# Mutating a minibinder against shikimate kinase

The target is shikimate kinase from Paucidesulfovibrio.

Target sequence: MRRTNIDADQVKKVEVEEPDQTRVYNGGPGEPAVRSAGKSVFFIGPEGSGRREVGRILAARLKLGFVEIADAAALQSALDGDRVVASVDKELLQDEALASTLNAGGVVFYTMAGVQAVAEARGLVVDEECKRRIFAEIDEWEPVFMRMLHFLLPGGLSAEATAASAADKLYMVR

Starting binder: DLLKELKKLLKELEKKSDKKVIDELIKALQTFLEENPDFSSSDFFFSLSHLRRRFDSARDDFEENGNPDALIAFVKFIIKQ

The predicted pose of the binder on its target:
């Protein structure tokens, strides 16, 4: 339901810093401004949060490549290359310089997930000890995400619905 | 003080999820962001405009899907600043 976005319409328009329809990097003149015409999209969250699944669906929807980023070199390559959708291993975000570079160079979505969903995605036996450990992990990592993310994606939806929500939020920044 | 009001509303939500309390939280957050145009912290890497977009997105998630989780996470983040 987007009926209330009128309260923030002016702010949303100010936030669209790139030419919204000119993200045609592949066919464009290749100027330095082309790298800012359509930022790559990055999904973060704890392992099992659905970030890869959502990312793959969004990549398909946008007709972009999808990559999984597990180290700093892969992150820098993704930022320097053609626009992609990517998943990013959360451990990279403890490095403040990398987190800052990612925040400035991309659009970052945090796929929130409940403890039960994370446990099941990891193939774990879901007992009280498992839930407690996963809750503690989410609690530990959420501050790391919150300092550098652009948008949160609440859990409880299908990966398809979550990817659609991400696409709508990308439109807010165009 | 708006931060004190935000903390009070968050505590009320921890006791019982209530749409009226969430609506009050949304209004208080909107007022907070309007009254603090220079809001910033060395602990985060984004502009005020990105922060406003994060708020708008979290509000829309609640209004469209009834899920306040992103709003609650946003309030907790603001309070910690």
């Amino acid at each position: 339901m987007r009926r209330t976005n009128i309260d923030a319409d002016q702010v949303k328009k100010v936030e669209v810093e790139e030419p919204d329809q000119t993200r045609v990097y592949n066919g464009g003149p290749g100027e330095p401004a082309v790298r800012s015409a359509g930022k790559s999209v990055f999904f973060i969250g704890p392992e099992g949060s659905g970030r890869r699944e959502v990312g793959r669906i969004l990549a398909a929807r946008l007709k972009l490549g999808f990559v999984e980023i597990a180290d700093a070199a892969a992150l820098q390559s993704a930022l320097d290359g053609d626009r992609v959708v990517a998943s990013v291993d959360k451990e990279l975000l403890q490095d403040e310089a990398l987190a800052s570079t990612l925040n400035a160079g991309g659009v970052v979505f945090y796929t929130m997930a409940g403890v039960q969903a994370v446990a099941e995605a990891r193939g774990l036996v879901v007992d009280e000890e498992c839930k407690r450990r996963i809750f503690a992990e989410i609690d530990e990592w959420e501050p790391v995400f919150m300092r550098m993310l652009h948008f949160l994606l609440p859990g409880g939806l299908s990966a398809e619905a979550t990817a659609a929500s991400a696409a709508d939020k990308l439109y807010m920044v165009r | 003080d708006l931060l004190k009001e935000l903390k009070k509303l968050l505590k009320e939500l921890e006791k019982k999820s209530d749409k009226k309390v969430i609506d009050e939280l949304i209004k208080a957050l909107q007022t907070f962001l309007e009254e603090n145009p220079d809001f910033s912290s060395s602990d985060f890497f984004f502009s005020l405009s990105h922060l406003r977009r994060r708020f708008d997105s979290a509000r829309d998630d609640f209004e469209e899907n009834g899920n306040p989780d992103a709003l609650i996470a946003f309030v907790k983040f603001i309070i910690k600043q």

All structures and outcomes here are computed predictions, and none has been measured in an experiment.

## Helix 3 and its neighbours

Design 1 introduces Q30M and R59Y into the starting binder, our initial template, and ranks far worse. Neither position 30 in helix 2 nor position 59 in helix 3 touches the target consistently, before or after mutation, so the contacts do not explain the loss.

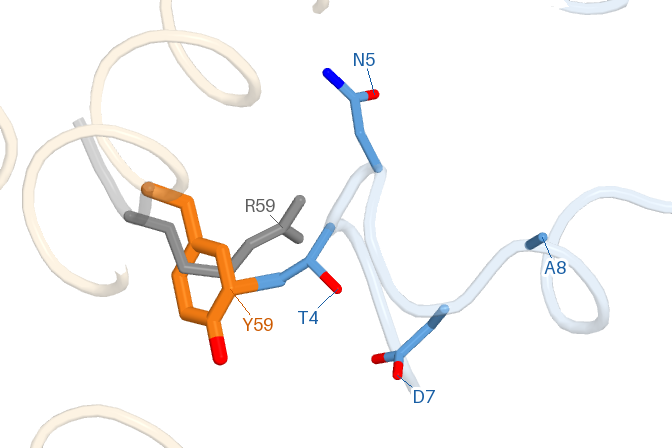
R59Y is shown with target T4, N5, D7 and A8, with the old side chain in gray, the new one in orange and target residues in blue. Throughout, dashed lines are the polar contacts of just the one model drawn; the text goes by what most predictions agree on, which may be fewer bonds.

Design 2 combines F46K with D61Q, and the modelled interaction gets much weaker. In the loop before helix 3, F46 rests against target R147 and M148, whereas lysine finds no lasting partner. On helix 3, Q61 keeps the contact with target P154 but loses aspartate's salt bridge to target K169. The binder also shifts, and either mutation could be responsible.

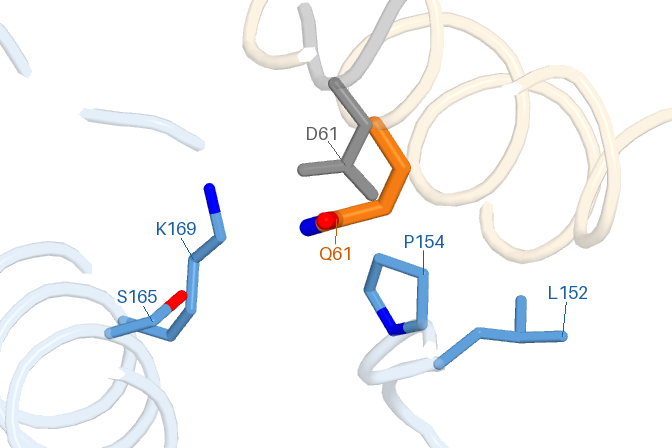
D61Q is shown with target L152, P154, S165 and K169.

In design 3, E63R and F77L are predicted to be very harmful. E63 in helix 3 has no stable target contact, while F77 in helix 4 lies against target M146. Leucine may cover that methionine less well, but the variant cannot be placed reliably on the target, and the charge reversal could also matter.

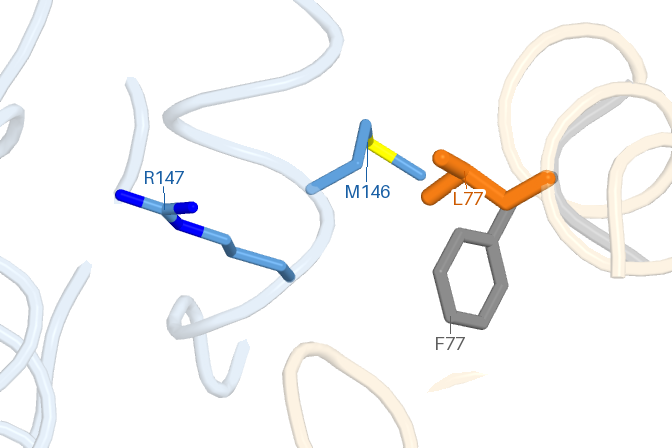
F77L, overlaid on the template's pose, appears with target M146 and R147.

Design 4 carries R53E and I79V and ranks about the same, so the template stays. Glutamate at position 53 of helix 3 retains arginine's contact with target F151 and drops the one with target V173. Position 79 in helix 4 has no regular partner in either form. A positive charge at 53 therefore seems dispensable.

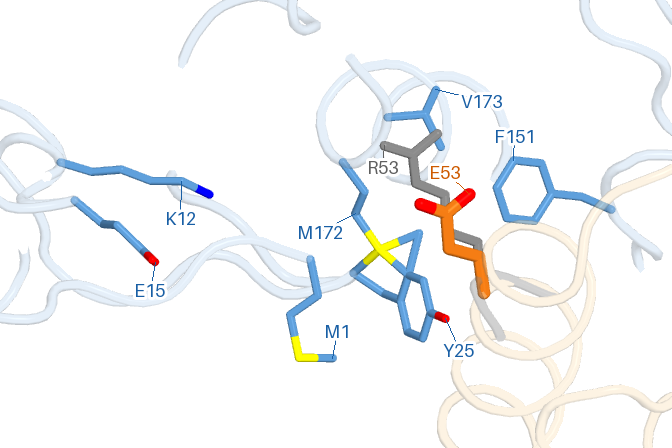
R53E is shown with target residues including F151, M172 and V173.

Design 5, with R53L and A70D, is expected to reduce affinity sharply. In the template, R53 meets target F151 and V173, and A70 in helix 4 sits against target P154. The new binding geometry is uncertain. Pressing a carboxylate against a nonpolar proline ring is plausibly costly, although its effect cannot be separated from that of R53L.

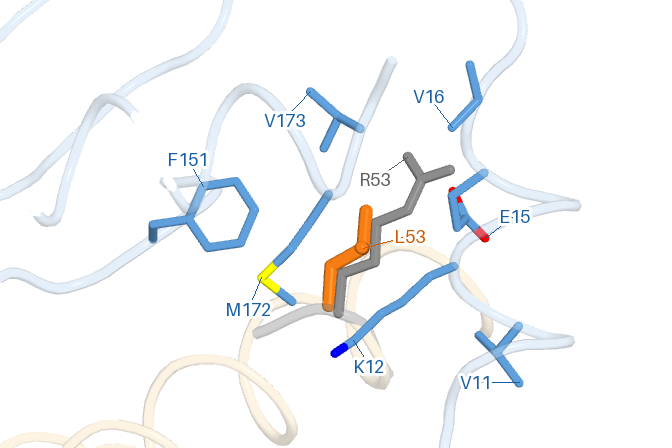
R53L is overlaid on the template's pose, with target residues including F151, M172 and V173.

Design 6 makes D61Q and N65Q in helix 3 and ranks far below the template. D61 touches target P154 and pairs with target K169, while N65 only grazes target L157. The variant has no dependable placement. Both designs containing D61Q fare badly, which suggests that the charge matters in this template, though neither isolates it.

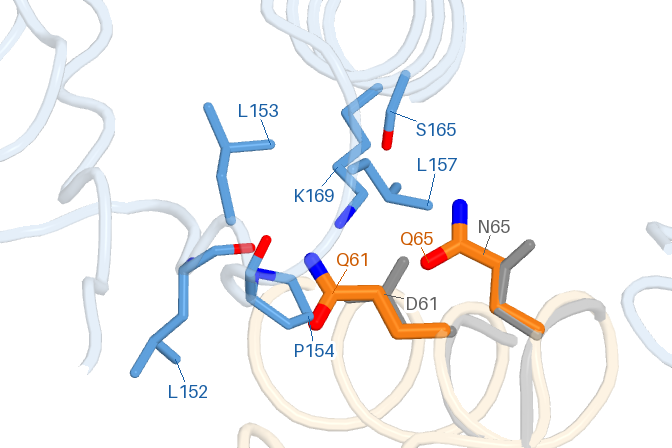
D61Q and N65Q are overlaid on the template's pose, with target residues including P154, L157 and K169.

## Helix 4 and the loop before helix 3

With E63R and K80V, design 7 has a much weaker modelled interaction. E63 lacks a steady partner, K80 in helix 4 merely brushes target P143, and the new contacts cannot be assigned with confidence. The interface offers little explanation, although the recurrence of E63R from design 3 makes that mutation suspect.

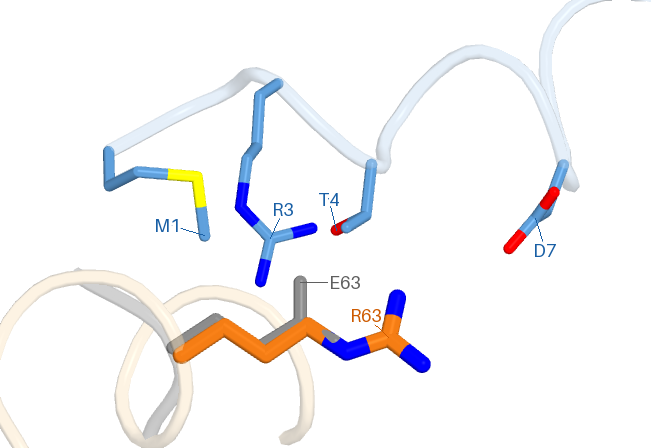
E63R, superimposed on the template's pose, appears with target M1, R3, T4 and D7.

Design 8 pairs F45T with R53Q and is predicted to be strongly harmful. Loop residue F45 nestles among target E96, A99, S100, N103, R147 and M148, and its backbone hydrogen-bonds to that of R147. A small, polar threonine probably cannot fill the same space. However, the variant's position is unresolved, and R53Q may also disturb the contacts with target F151 and V173.

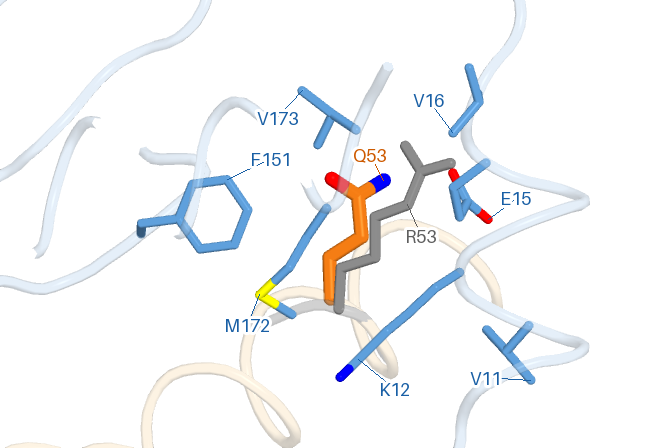
R53Q is superimposed on the template's pose, with target residues including F151, M172 and V173.

R59Q and A73Q, in design 9, are expected to reduce affinity greatly. R59 makes no persistent target contact, while A73 in helix 4 lightly touches target M112, M146 and L152. A longer, polar glutamine may crowd this hydrophobic patch, but there is no trustworthy model of the new complex to confirm it.

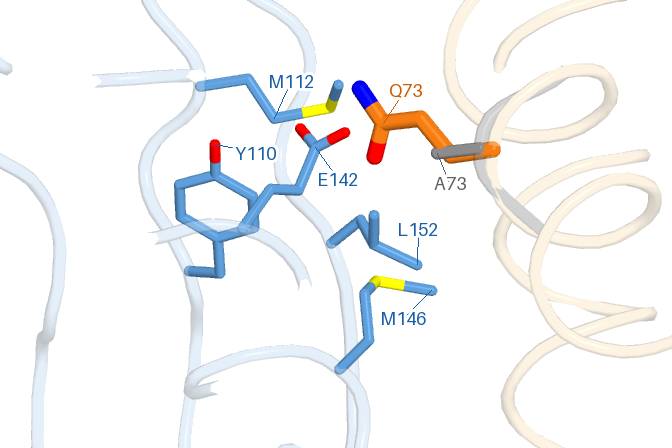
A73Q, overlaid on the template's pose, appears with target Y110, M112, E142, M146 and L152.

## Helix 3 along the target strand, and the adjoining loop

Design 10 introduces F45V and R54L and ranks far worse. Valine loses all of F45's contacts. In helix 3, R54 touches target L149 and L152 and hydrogen-bonds to the backbone of target M146 and L149. Leucine gives up those bonds and lies against target L149, F151 and L152. The binder shifts, and its D43 gains a salt bridge to target R147, which apparently does not make up for the losses.

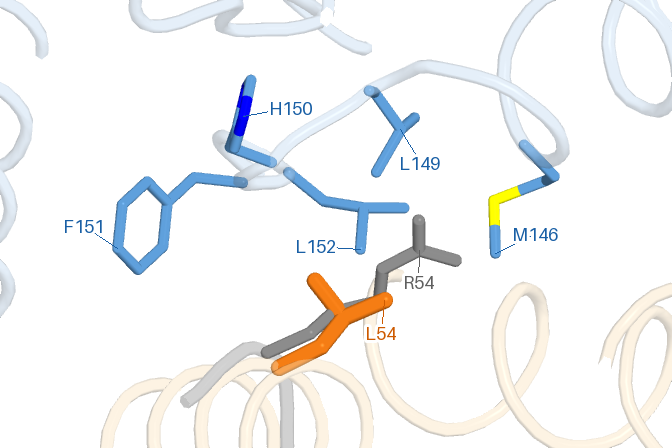
R54L is shown with target M146, L149, H150, F151 and L152.

Design 11 combines R54L with S57T, and the modelled interaction gets stronger. L54 again trades hydrogen bonds for nonpolar contact with target L149, F151 and L152. One helical turn away, T57 keeps serine's contact with target F151, loses the hydrogen bond to target K169 and reaches target M172. As the pose shifts, binder H50 bonds to the backbone of target L149, and binder A70 meets target L152.

More nonpolar side chains plausibly suit this hydrophobic strand, though neither mutation is tested alone. The result also points to F45V as the likelier problem in design 10. Design 11 becomes the template.

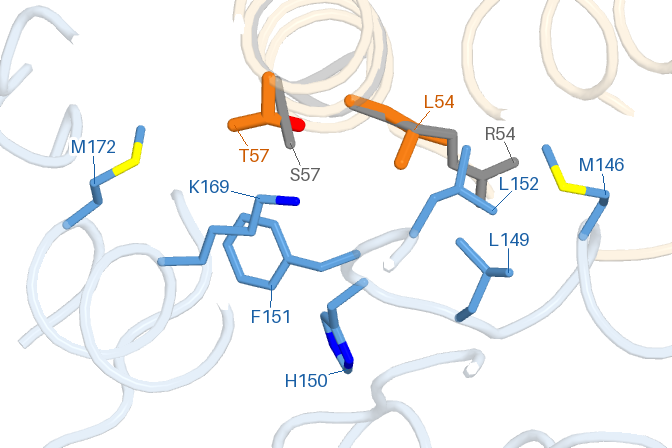
R54L and S57T are shown with target residues including L149, F151, L152 and M172, with the earlier binder laid onto the new pose.

Design 12 adds F44K and D61E, which are predicted to be harmful. Lysine loses the loop contact between F44 and target R147, perhaps because the positive charges repel. E61 still touches target P154 but lacks the salt bridge to target K169, so preserving charge does not guarantee preserving an ion pair. The binder shifts as well, which makes the cause harder to assign.

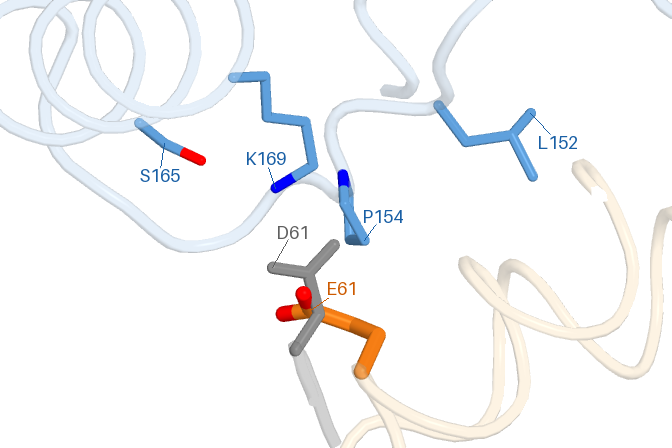
D61E is shown with target L152, P154, S165 and K169.

In design 13, S17E and L54M are predicted to be harmless but bring no gain, and neither is kept. Loop position 17 loses its contact with target T4. In a shifted pose, methionine retains target L149 but lets go of target F151 and L152. Position 54 thus appears to tolerate another hydrophobic side chain.

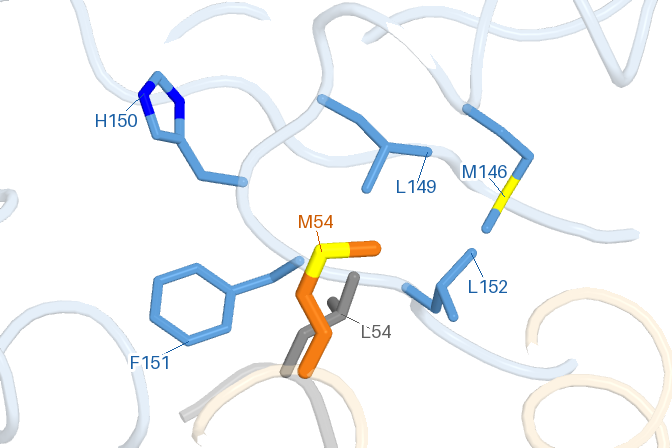
L54M is shown with target M146, L149, H150, F151 and L152.

A large drop in affinity is expected for design 14, which carries F44T and K80Y. The mutations remove the aromatic ring beside target R147 and put a bulky one where K80 skims target P143. No reliable pose emerges. Together with design 12, this suggests that F44 is useful, although a second mutation clouds each comparison.

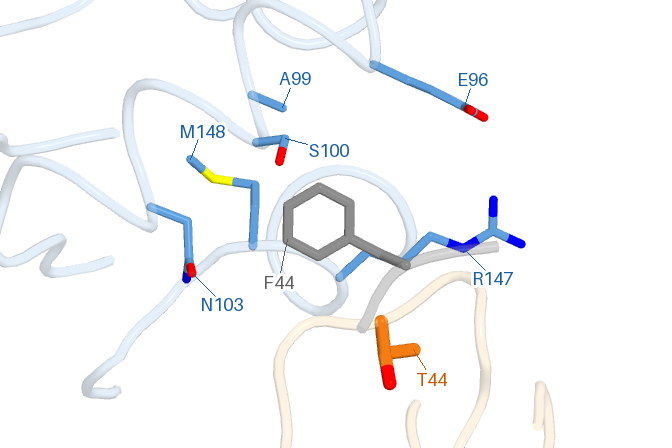
F44T is shown with target residues including A99, S100, R147 and M148.

Design 15, with S42G and R53E, is expected to enhance affinity. Loop position 42 has no steady target partner as serine or glycine. E53 keeps the contact with target F151, loses target V173 and forms a salt bridge to target K169. The binder adopts a different pose, in which its D61 no longer pairs with that lysine and its F44 occupies much of the patch that F45 covered at the start.

R53E formed no such bridge in design 4, so its value may depend on L54 and T57, or on loop flexibility from glycine. Both mutations are carried forward in the new template.

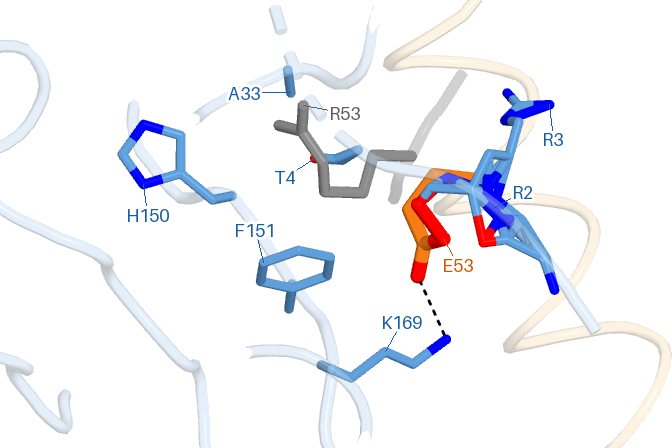
R53E is shown with target residues including H150, F151 and K169.

## The flanks of the interface

Design 16 makes F39Y and K76E, and the modelled interaction weakens greatly. Loop residue F39 has no consistent target contact, whereas K76 in helix 4 forms a salt bridge with target D139. Glutamate would turn that attraction into repulsion. This is a likely cause, though the variant's placement is uncertain and F39Y may contribute.

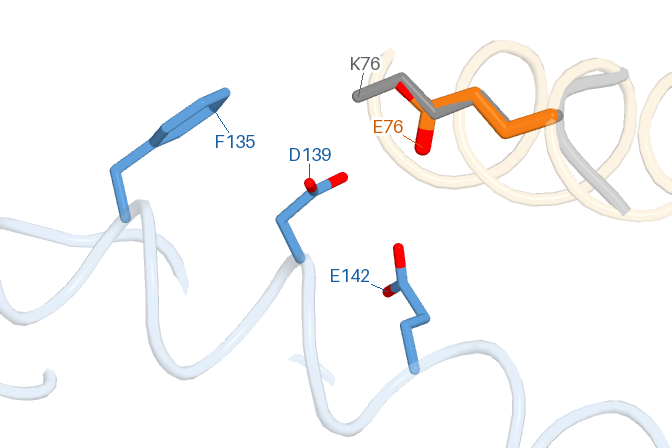
K76E, overlaid on the template's pose, appears with target F135, D139 and E142.

Design 17 carries F46K and F74V and ranks worse. In a different pose, K46 exchanges the ring's contact with target R147 for hydrogen bonds to the backbone of target M146 and L149. In helix 4, F74 grazes target M146, and valine grazes both that residue and target L152. The new bonds may be too little compensation for removing the aromatic side chains.

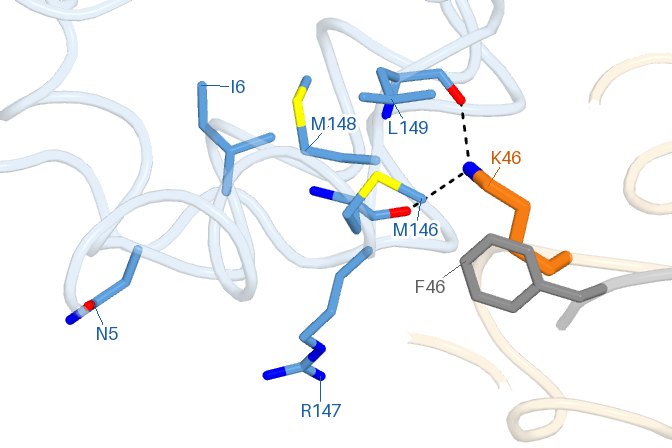
F46K is shown with target residues including M146, R147, M148 and L149.

Design 18 pairs F46K with N65Q and is predicted to be harmful. K46 again loses the contact with target R147 and this time lies near the like charge of target K39. Q65 makes fuller contact with target L157 than asparagine does. The shifted binder regains the bridge from its D61 to target K169 but loses the bond from its H50 to target L149. Every design containing F46K ranks below its template, suggesting that lysine suits this site poorly.

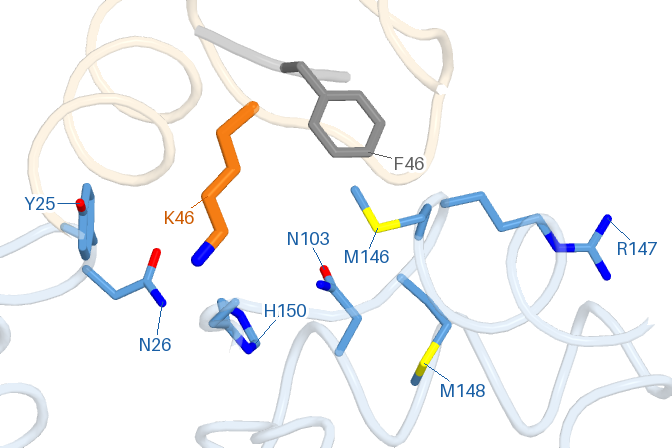
F46K is shown with target residues including N103, M146, R147 and M148.

## The interface as a whole

The best design overall is design 15, which differs from the start by S42G, R53E, R54L and S57T. It ranks better than the starting binder, and its interface is predicted with confidence.

Final binder: DLLKELKKLLKELEKKSDKKVIDELIKALQTFLEENPDFSSGDFFFSLSHLRELFDTARDDFEENGNPDALIAFVKFIIKQ

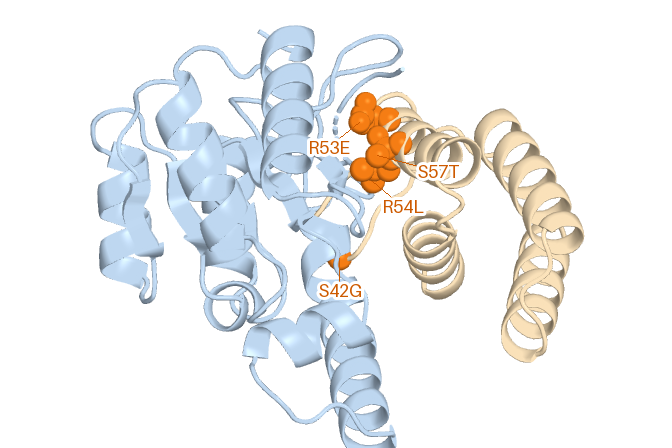
The final complex is shown with the target in pale blue, the binder in pale orange and the side chains that differ from the start as orange spheres.

The predictions favor a binder that covers the hydrophobic surface around target L149, F151, L152 and P154 with helix 3. Binder position 54 suits leucine or methionine, and T57 touches target L152 and P154 while hydrogen-bonding to target K169 in the final pose. Aromatic residues flank this centre, with binder F44 and F46 against target R147 and binder F77 against target M146 and R147. The favored charges are complementary: an acid that reaches target K169, supplied first by D61 and finally by E53, and a lysine at 76 opposite target D139.

The models also favor keeping alanine at binder positions 70 and 73, where helix 4 approaches the target. They disfavor replacing the loop phenylalanines at 44 to 46 with small or charged residues, and reversing the charge at 63 or 76. Because the mutations come in pairs, each of these preferences for a single position remains an inference.